The target is the bacterial sporulation protein YabP.

Target sequence: MAEEKKKGRHTLNMEERERVRIGGVMEVLSFDEDGIMMETTCGLLLLKGAGMHIGKLDLEAGDVVVDGSIDSMTYSDGTLAEKHSILGRLFR

Starting binder sequence: SEKEAKARAIFLEFKPEARRIALKLQKKLEKFGDDDSEEARRELREVYREHRAAVAEFEKALDALN

A model of the two together, with the target as the first chain:
């Protein structure tokens, strides 16, 4: 039984660019006020913005709620070099 | 390539650490649903500090490949 099936489908719902509800989250890799990086069943997801924080988290269900000002959402299926660059950007 | 294999191994070591810290964050969020208190803010800051340390170790390991 794969973890992906237990966590359900990846979904993303944003309200007013201030709250994003994300399903299908496998891991939360990085989080701070400027960015949150998650591994999802549909790829690596980077949320960027300002004043960002995780408001609710349930890793077993694969659900995350993010609050803040959302500037961008970027998916990556890329190489390890791309993953390294994204993580390096978050932590300068 | 060999460098890619080493970077992958470093990332695979990082993932369980990131998960451990995310589970800590989850527990704090469940405990402090009302988060108005200084104690709640302090405990959440502590989780964020631990997270920054884990990411710093991960970046250091990746930099050593160059």
């Amino acid at each position: 039984m794969a973890e992906e099936k237990k966590k359900g489908r990846h979904t993303l719902n944003m309200e007013e660019r201030e709250r994003v509800r994300i399903g299908g989250v496998m891991e939360v890799l990085s989080f701070d006020e400027d960015g949150i990086m998650m591994e999802t069943t549909c790829g690596l997801l980077l949320l960027k913005g300002a004043g960002m924080h995780i408001g609710k988290l349930d890793l077993e269900a694969g659900d995350v709620v993010v609050d803040g000002s959302i500037d961008s959402m970027t998916y990556s299926d890329g190489t390890l070099a791309e993953k390294h660059s994204i993580l390096g950007r978050l932590f300068r | 390539s060999e460098k890619e294999a080493k970077a992958r191994a470093i990332f695979l070591e990082f993932k369980p650490e990131a998960r451990r810290i995310a589970l800590k964050l989850q527990k704090k969020l469940e405990k402090f649903g009302d988060d108005d208190s200084e104690e709640a803010r302090r405990e959440l800051r502590e989780v964020y500090r631990e997270h920054r340390a884990a990411v710093a170790e991960f970046e250091k390991a990746l930099d050593a490949l160059n």

All structures and effects on binding described here are computed predictions, not laboratory measurements.

Step 1 introduces L25R/R52D, and the predicted interface is far worse than that of the starting design, our first baseline. Binder Leu25 originally rests against target Phe31, Ile54 and Leu57, while binder Arg52 has no steady partner. The variant cannot be placed reliably. Putting a charge into a hydrophobic patch is a plausible cause, although the mutations are not tested separately.

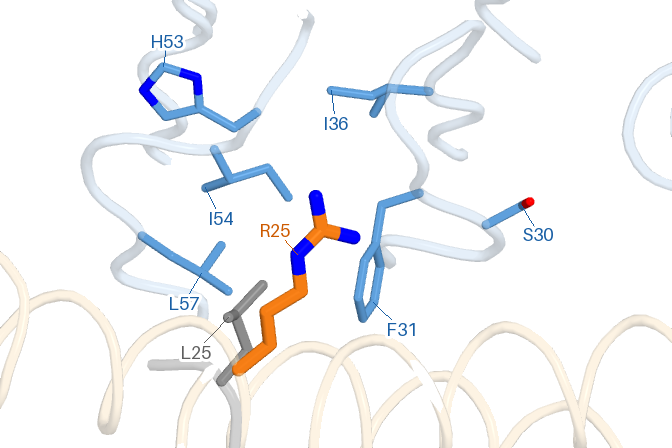
L25R is overlaid on the earlier pose, with the old side chain gray, the new one orange, and target residues including Phe31, Ile54 and Leu57 blue. Only one of the repeated predictions is pictured each time, with dashes for its possible hydrogen bonds; a bond that most other predictions lack is treated as absent in the text.

In step 2, the binder carrying E59I is expected to attach more firmly. Glu59 only grazes target Gly88 and Phe91, whereas Ile59 packs against Leu87 and Gly88, a helical surface that probably prefers a nonpolar neighbor. Binder Arg52 also gains a salt bridge to target Asp32. This variant becomes the baseline.

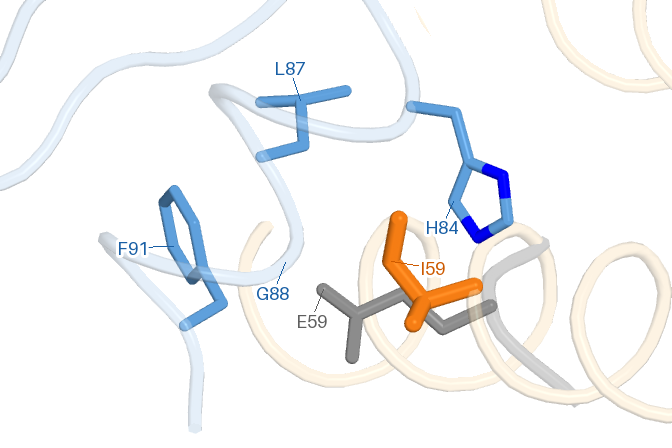
E59I is shown with target Leu87, Gly88 and Phe91.

Step 3 makes L29I/I59T, and predicted affinity is lost. Binder Leu29 spans target Ile54, Gly55 and Lys56, but Ile29 reaches only Ile54. The smaller, more polar Thr59 gives up the packing on target Leu87 and Gly88. Either loss could matter, and the pair is discarded.

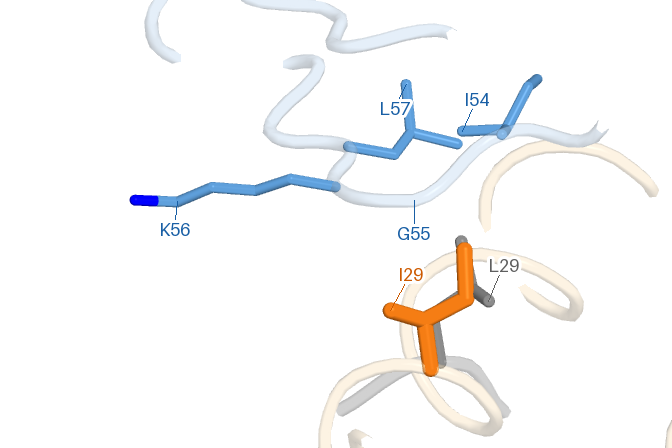
L29I is shown with target Ile54, Gly55 and Lys56.

Step 4 sets R52M/L62I against the baseline, and its modelled binding is inferior. Uncharged Met52 loses the arginine's salt bridge to target Asp32 and its contact with Phe91, while binder residue 62 touches target His84 as before. The cost cannot be assigned to one mutation, and neither is kept.

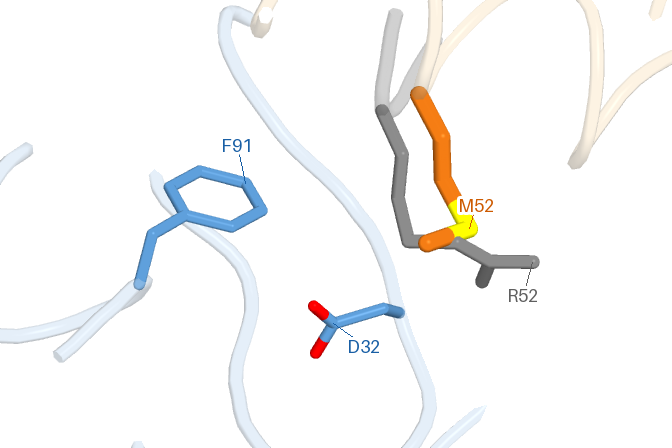
R52M is shown with target Asp32 and Phe91.

In the L25F/H51N variant of step 5, the predicted association is stronger than in the baseline. Binder Phe25 keeps target Phe31 and Ile54 but loses Leu57. Binder Asn51 preserves the histidine's hydrogen bond to the backbone of target Phe31 and also bonds to that of target Leu29. An amide may suit this strand well, but its contribution is not isolated. Both mutations are carried forward.

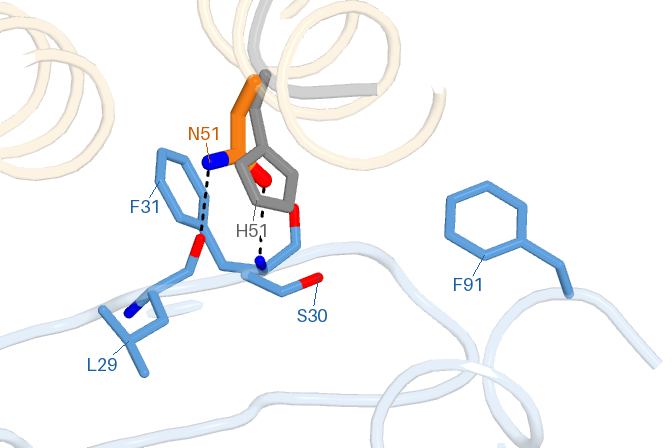
H51N is shown with target Leu29, Ser30 and Phe31.

Step 6 tests Q26Y, whose computed interface is far worse than the baseline's. Binder Gln26 lies along target Leu57 and Asp58 and hydrogen bonds to the backbone of Leu59. With tyrosine, no dependable pose emerges, perhaps because the bulky ring cannot reproduce that geometry. Gln26 stays.

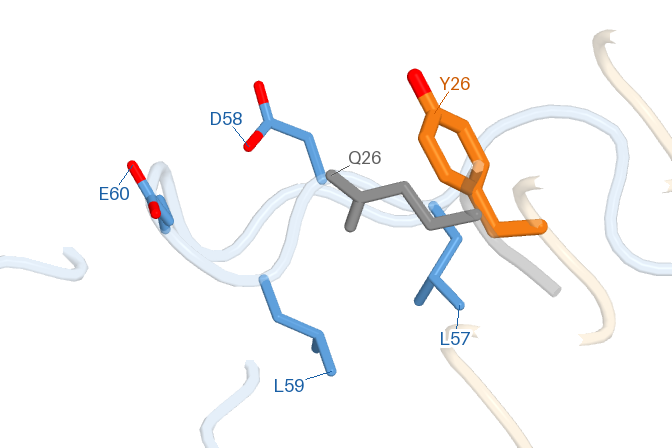
Q26Y is shown with target Leu57, Asp58 and Leu59.

Carrying A22W/D63N in step 7, the binder is predicted to attach much less firmly. Binder Ala22 sits just within reach of target Val28, Phe31, Leu57 and Leu59. Trp22 instead meets target Leu29, Ser30 and Met37 in a different pose, suggesting that the original site lacks room for it. Binder Asn63 also loses the aspartate's hydrogen bond to target His84. The pair is dropped.

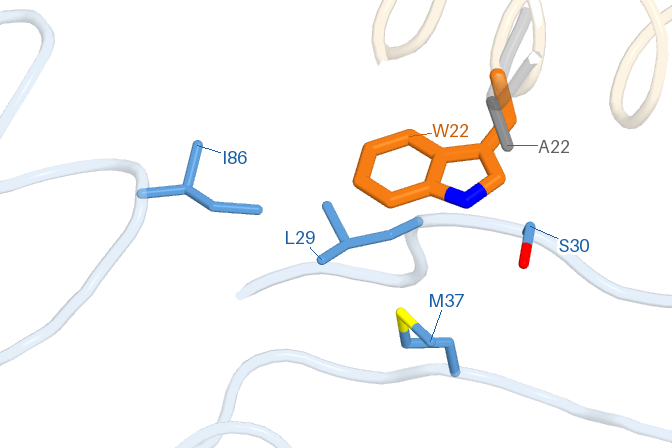
A22W is shown near target Leu29, Ser30 and Met37, with the old binder overlaid on the new pose.

Step 8 makes F25L/Q26V, and much predicted affinity is lost. The variant has no reliable placement and is set aside. Leucine has already fitted at binder position 25, so suspicion falls on Val26, whose side chain cannot hydrogen bond to the backbone of target Leu59.

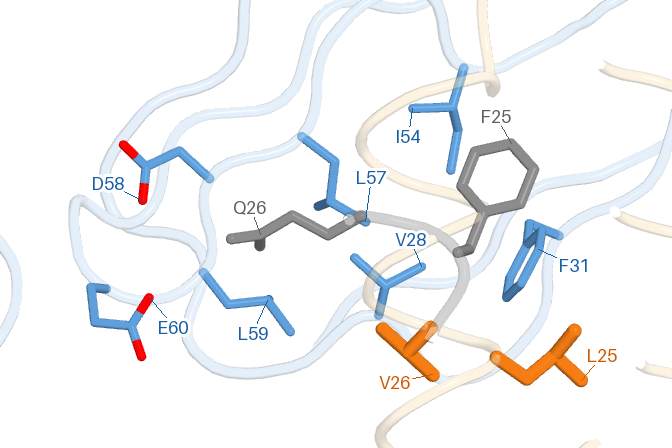
F25L/Q26V is overlaid on the earlier pose beside target Phe31, Ile54, Leu57 and Leu59.

Step 9 compares L29I alone with the baseline, and computed binding is about the same. Binder residue 29 trades packing on target Lys56 for glancing contacts with Ile54, Gly55 and Leu57. The mutation is not adopted. Its tolerance points to I59T as the likelier liability in step 3, though the baseline has since changed.

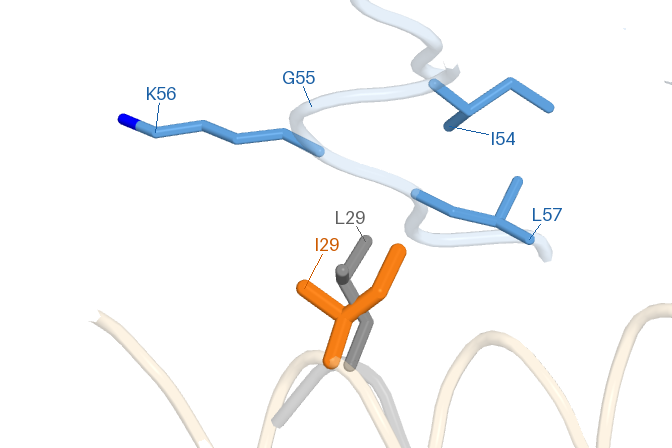
L29I is shown beside target Ile54 through Leu57.

With F11Y in step 10, the modelled association is about as strong as in the baseline. Binder Phe11 touches target Leu29, Leu80 and Lys83. Tyrosine retains only Leu29 of these but hydrogen bonds to target Glu39. The polar gain may offset the lost packing, and Phe11 remains.

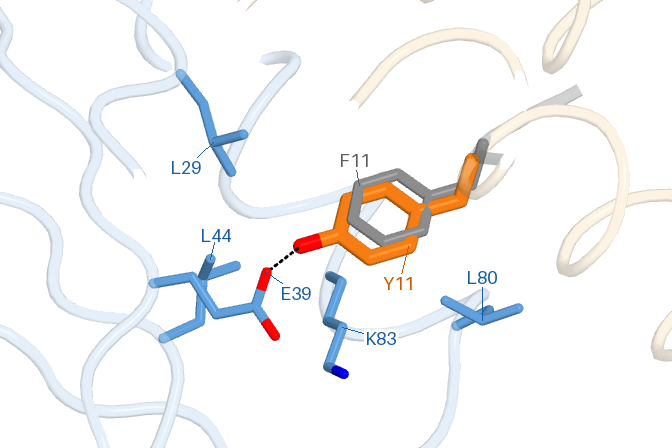
F11Y is shown with target Leu29, Glu39, Leu80 and Lys83.

Step 11 introduces F11L/A18Y, and the predicted interface is worse than the baseline's. Binder Leu11 keeps target Leu29 and Leu80 but loses Lys83. Binder Tyr18 contacts target Leu29 as alanine does, while binder Phe14 no longer reaches it. Reduced packing or crowding could be responsible, and both mutations are rejected.

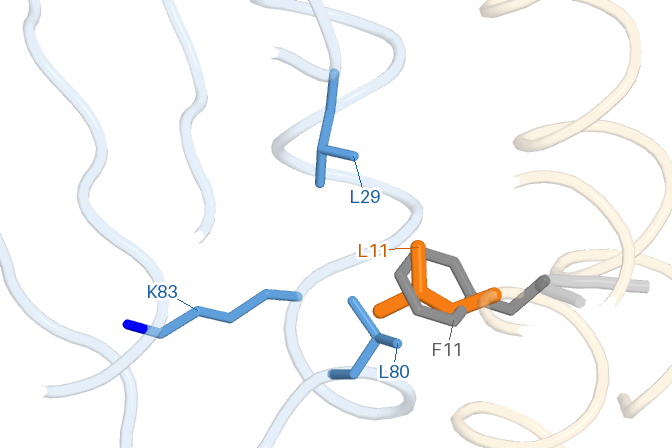
F11L is shown with target Leu29, Leu80 and Lys83.

In step 12, the binder carrying R19D/F25V is expected to attach far less firmly. Binder Arg19 forms a salt bridge with target Glu27 and a hydrogen bond to the backbone of Met26. Aspartate would probably repel Glu27, while valine offers less surface to target Phe31 and Ile54. No convincing pose is found, and the baseline stands.

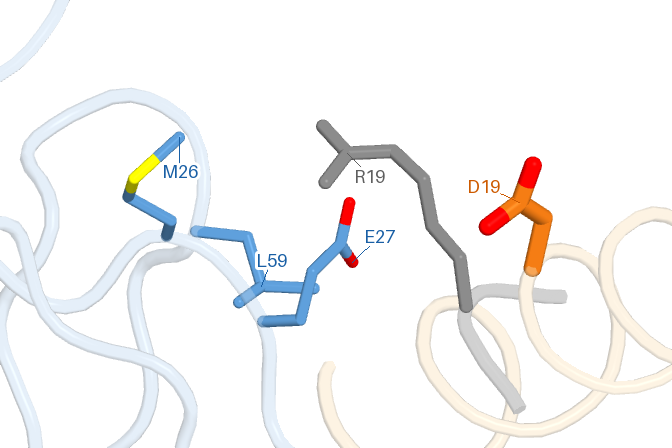
R19D is overlaid on the earlier pose near target Met26 and Glu27.

As a result of Q26H/L62M in step 13, predicted affinity falls sharply. In the baseline, binder Gln26 bonds to the backbone of target Leu59, and binder Leu62 touches target His84. The variant cannot be positioned with confidence and is discarded. It echoes steps 6 and 8, implicating the loss of glutamine.

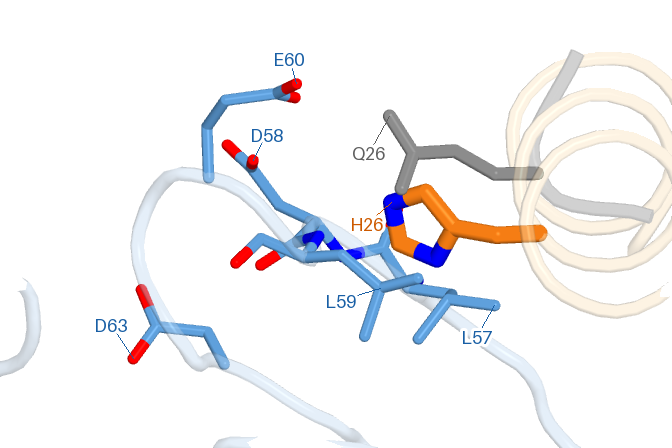
Q26H is overlaid on the earlier pose near target Leu57, Asp58 and Leu59.

Step 14 sets N51S against the baseline, and modelled binding is essentially indistinguishable. Serine keeps the hydrogen bond to the backbone of target Phe31 but not that to target Leu29. The latter may be dispensable, or offset by new packing such as binder Ile21 on target Phe31. Asn51 is retained.

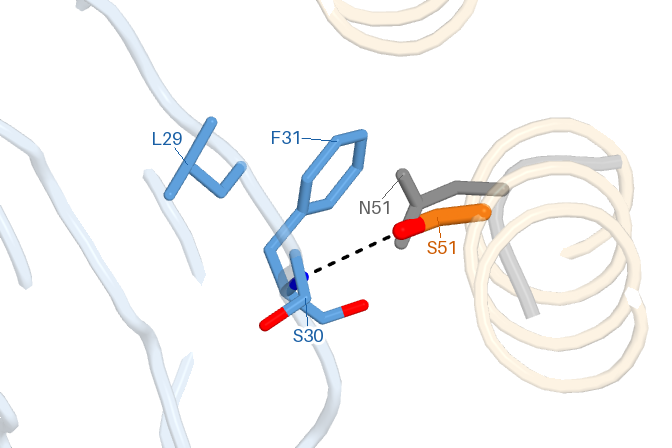
N51S is shown with target Leu29, Ser30 and Phe31.

In the F25L/L62M variant of step 15, the predicted association is stronger than in the baseline. Binder Leu25 regains target Leu57 alongside Phe31 and Ile54, and binder Met62 maintains the contact with target His84. Binder Leu29 and Val55 also pick up target Ile54 and Leu87, respectively. Better nonpolar fit is a reasonable explanation, though neither mutation earns separate credit. Both enter the baseline.

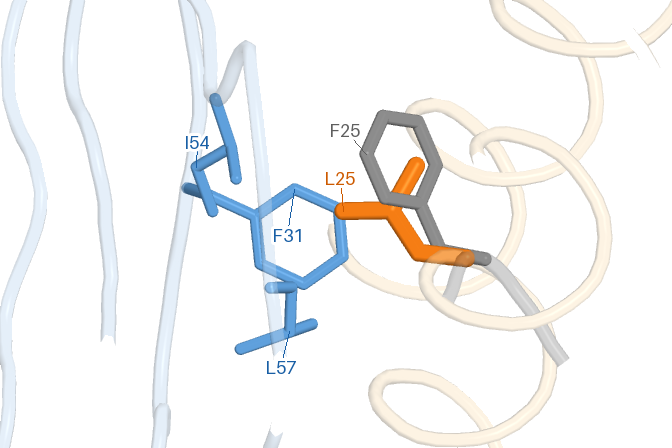
F25L is shown with target Phe31, Ile54 and Leu57.

Step 16 tests K15R/R52V, whose computed interface is about equal to the baseline's. Binder Arg15 keeps the lysine's salt bridge to target Glu39 and also pairs with Glu27. Binder Val52 exchanges the bridge to target Asp32 for packing on Phe91. These changes may cancel or each matter little, and neither is kept.

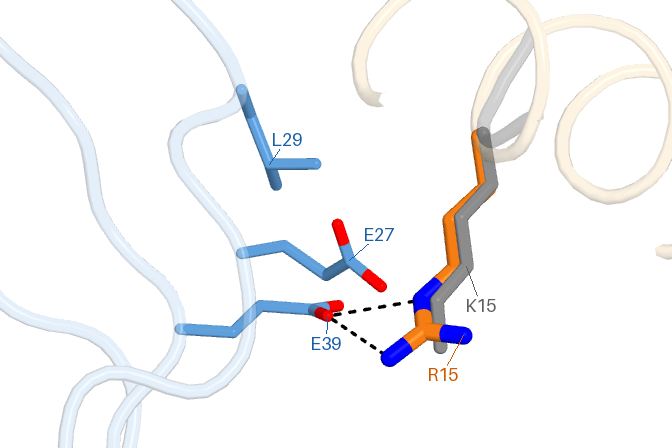
K15R is shown with target Glu27, Leu29 and Glu39.

Carrying Y48F in step 17, the binder is predicted to attach less firmly. Binder Tyr48 lies against target Phe31, Asp32 and His53 and hydrogen bonds to the backbone of Ile54. Phenylalanine keeps only the Phe31 contact, suggesting that the hydroxyl anchors the ring. Tyr48 stays.

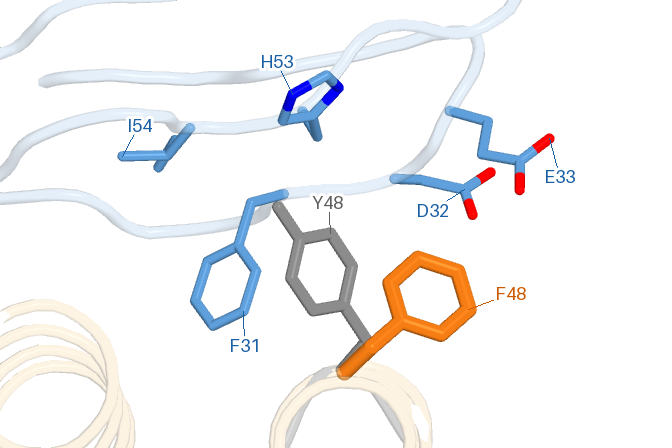
Y48F is shown with target Phe31, Asp32, His53 and Ile54.

The best design overall comes from step 15. It differs from the start by H51N/E59I/L62M and is predicted to bind far better.

Final binder sequence: SEKEAKARAIFLEFKPEARRIALKLQKKLEKFGDDDSEEARRELREVYRENRAAVAEFIKAMDALN

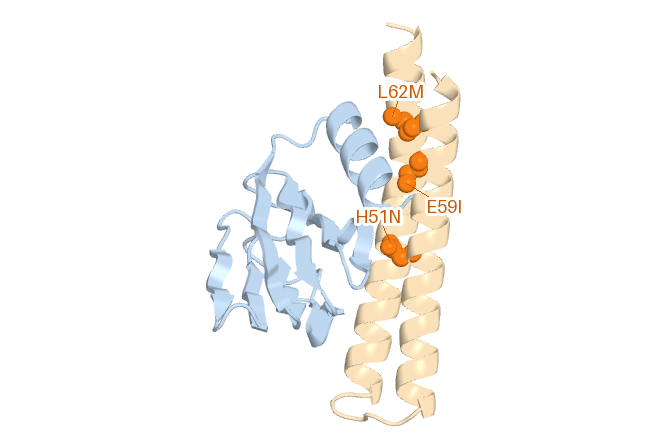
The final complex shows the target in pale blue, the binder in pale orange, and the side chains that differ from the start as orange spheres.

On the binder's first helix, the predictions favor a sizable hydrophobic residue at position 25, leucine in the best design, against target Phe31, Ile54 and Leu57. They also favor Gln26, which reaches the backbone of target Leu59. Positive side chains at binder positions 15 and 19 complement target Glu39 and Glu27, and either phenylalanine or tyrosine serves at position 11.

On the second helix, they favor Tyr48 with its hydroxyl, a side chain at 51 that hydrogen bonds to the backbone of target Phe31, and nonpolar Ile59 against target Leu87 and Gly88. Binder Met62 and Asp63 meet target His84, though their individual worth is untested.

The clearest changes to avoid are replacing binder Gln26 and removing the hydroxyl of Tyr48. Paired mutations warn, less directly, against arginine or valine at 25, an acid at 19, bulk at 22 and threonine at 59.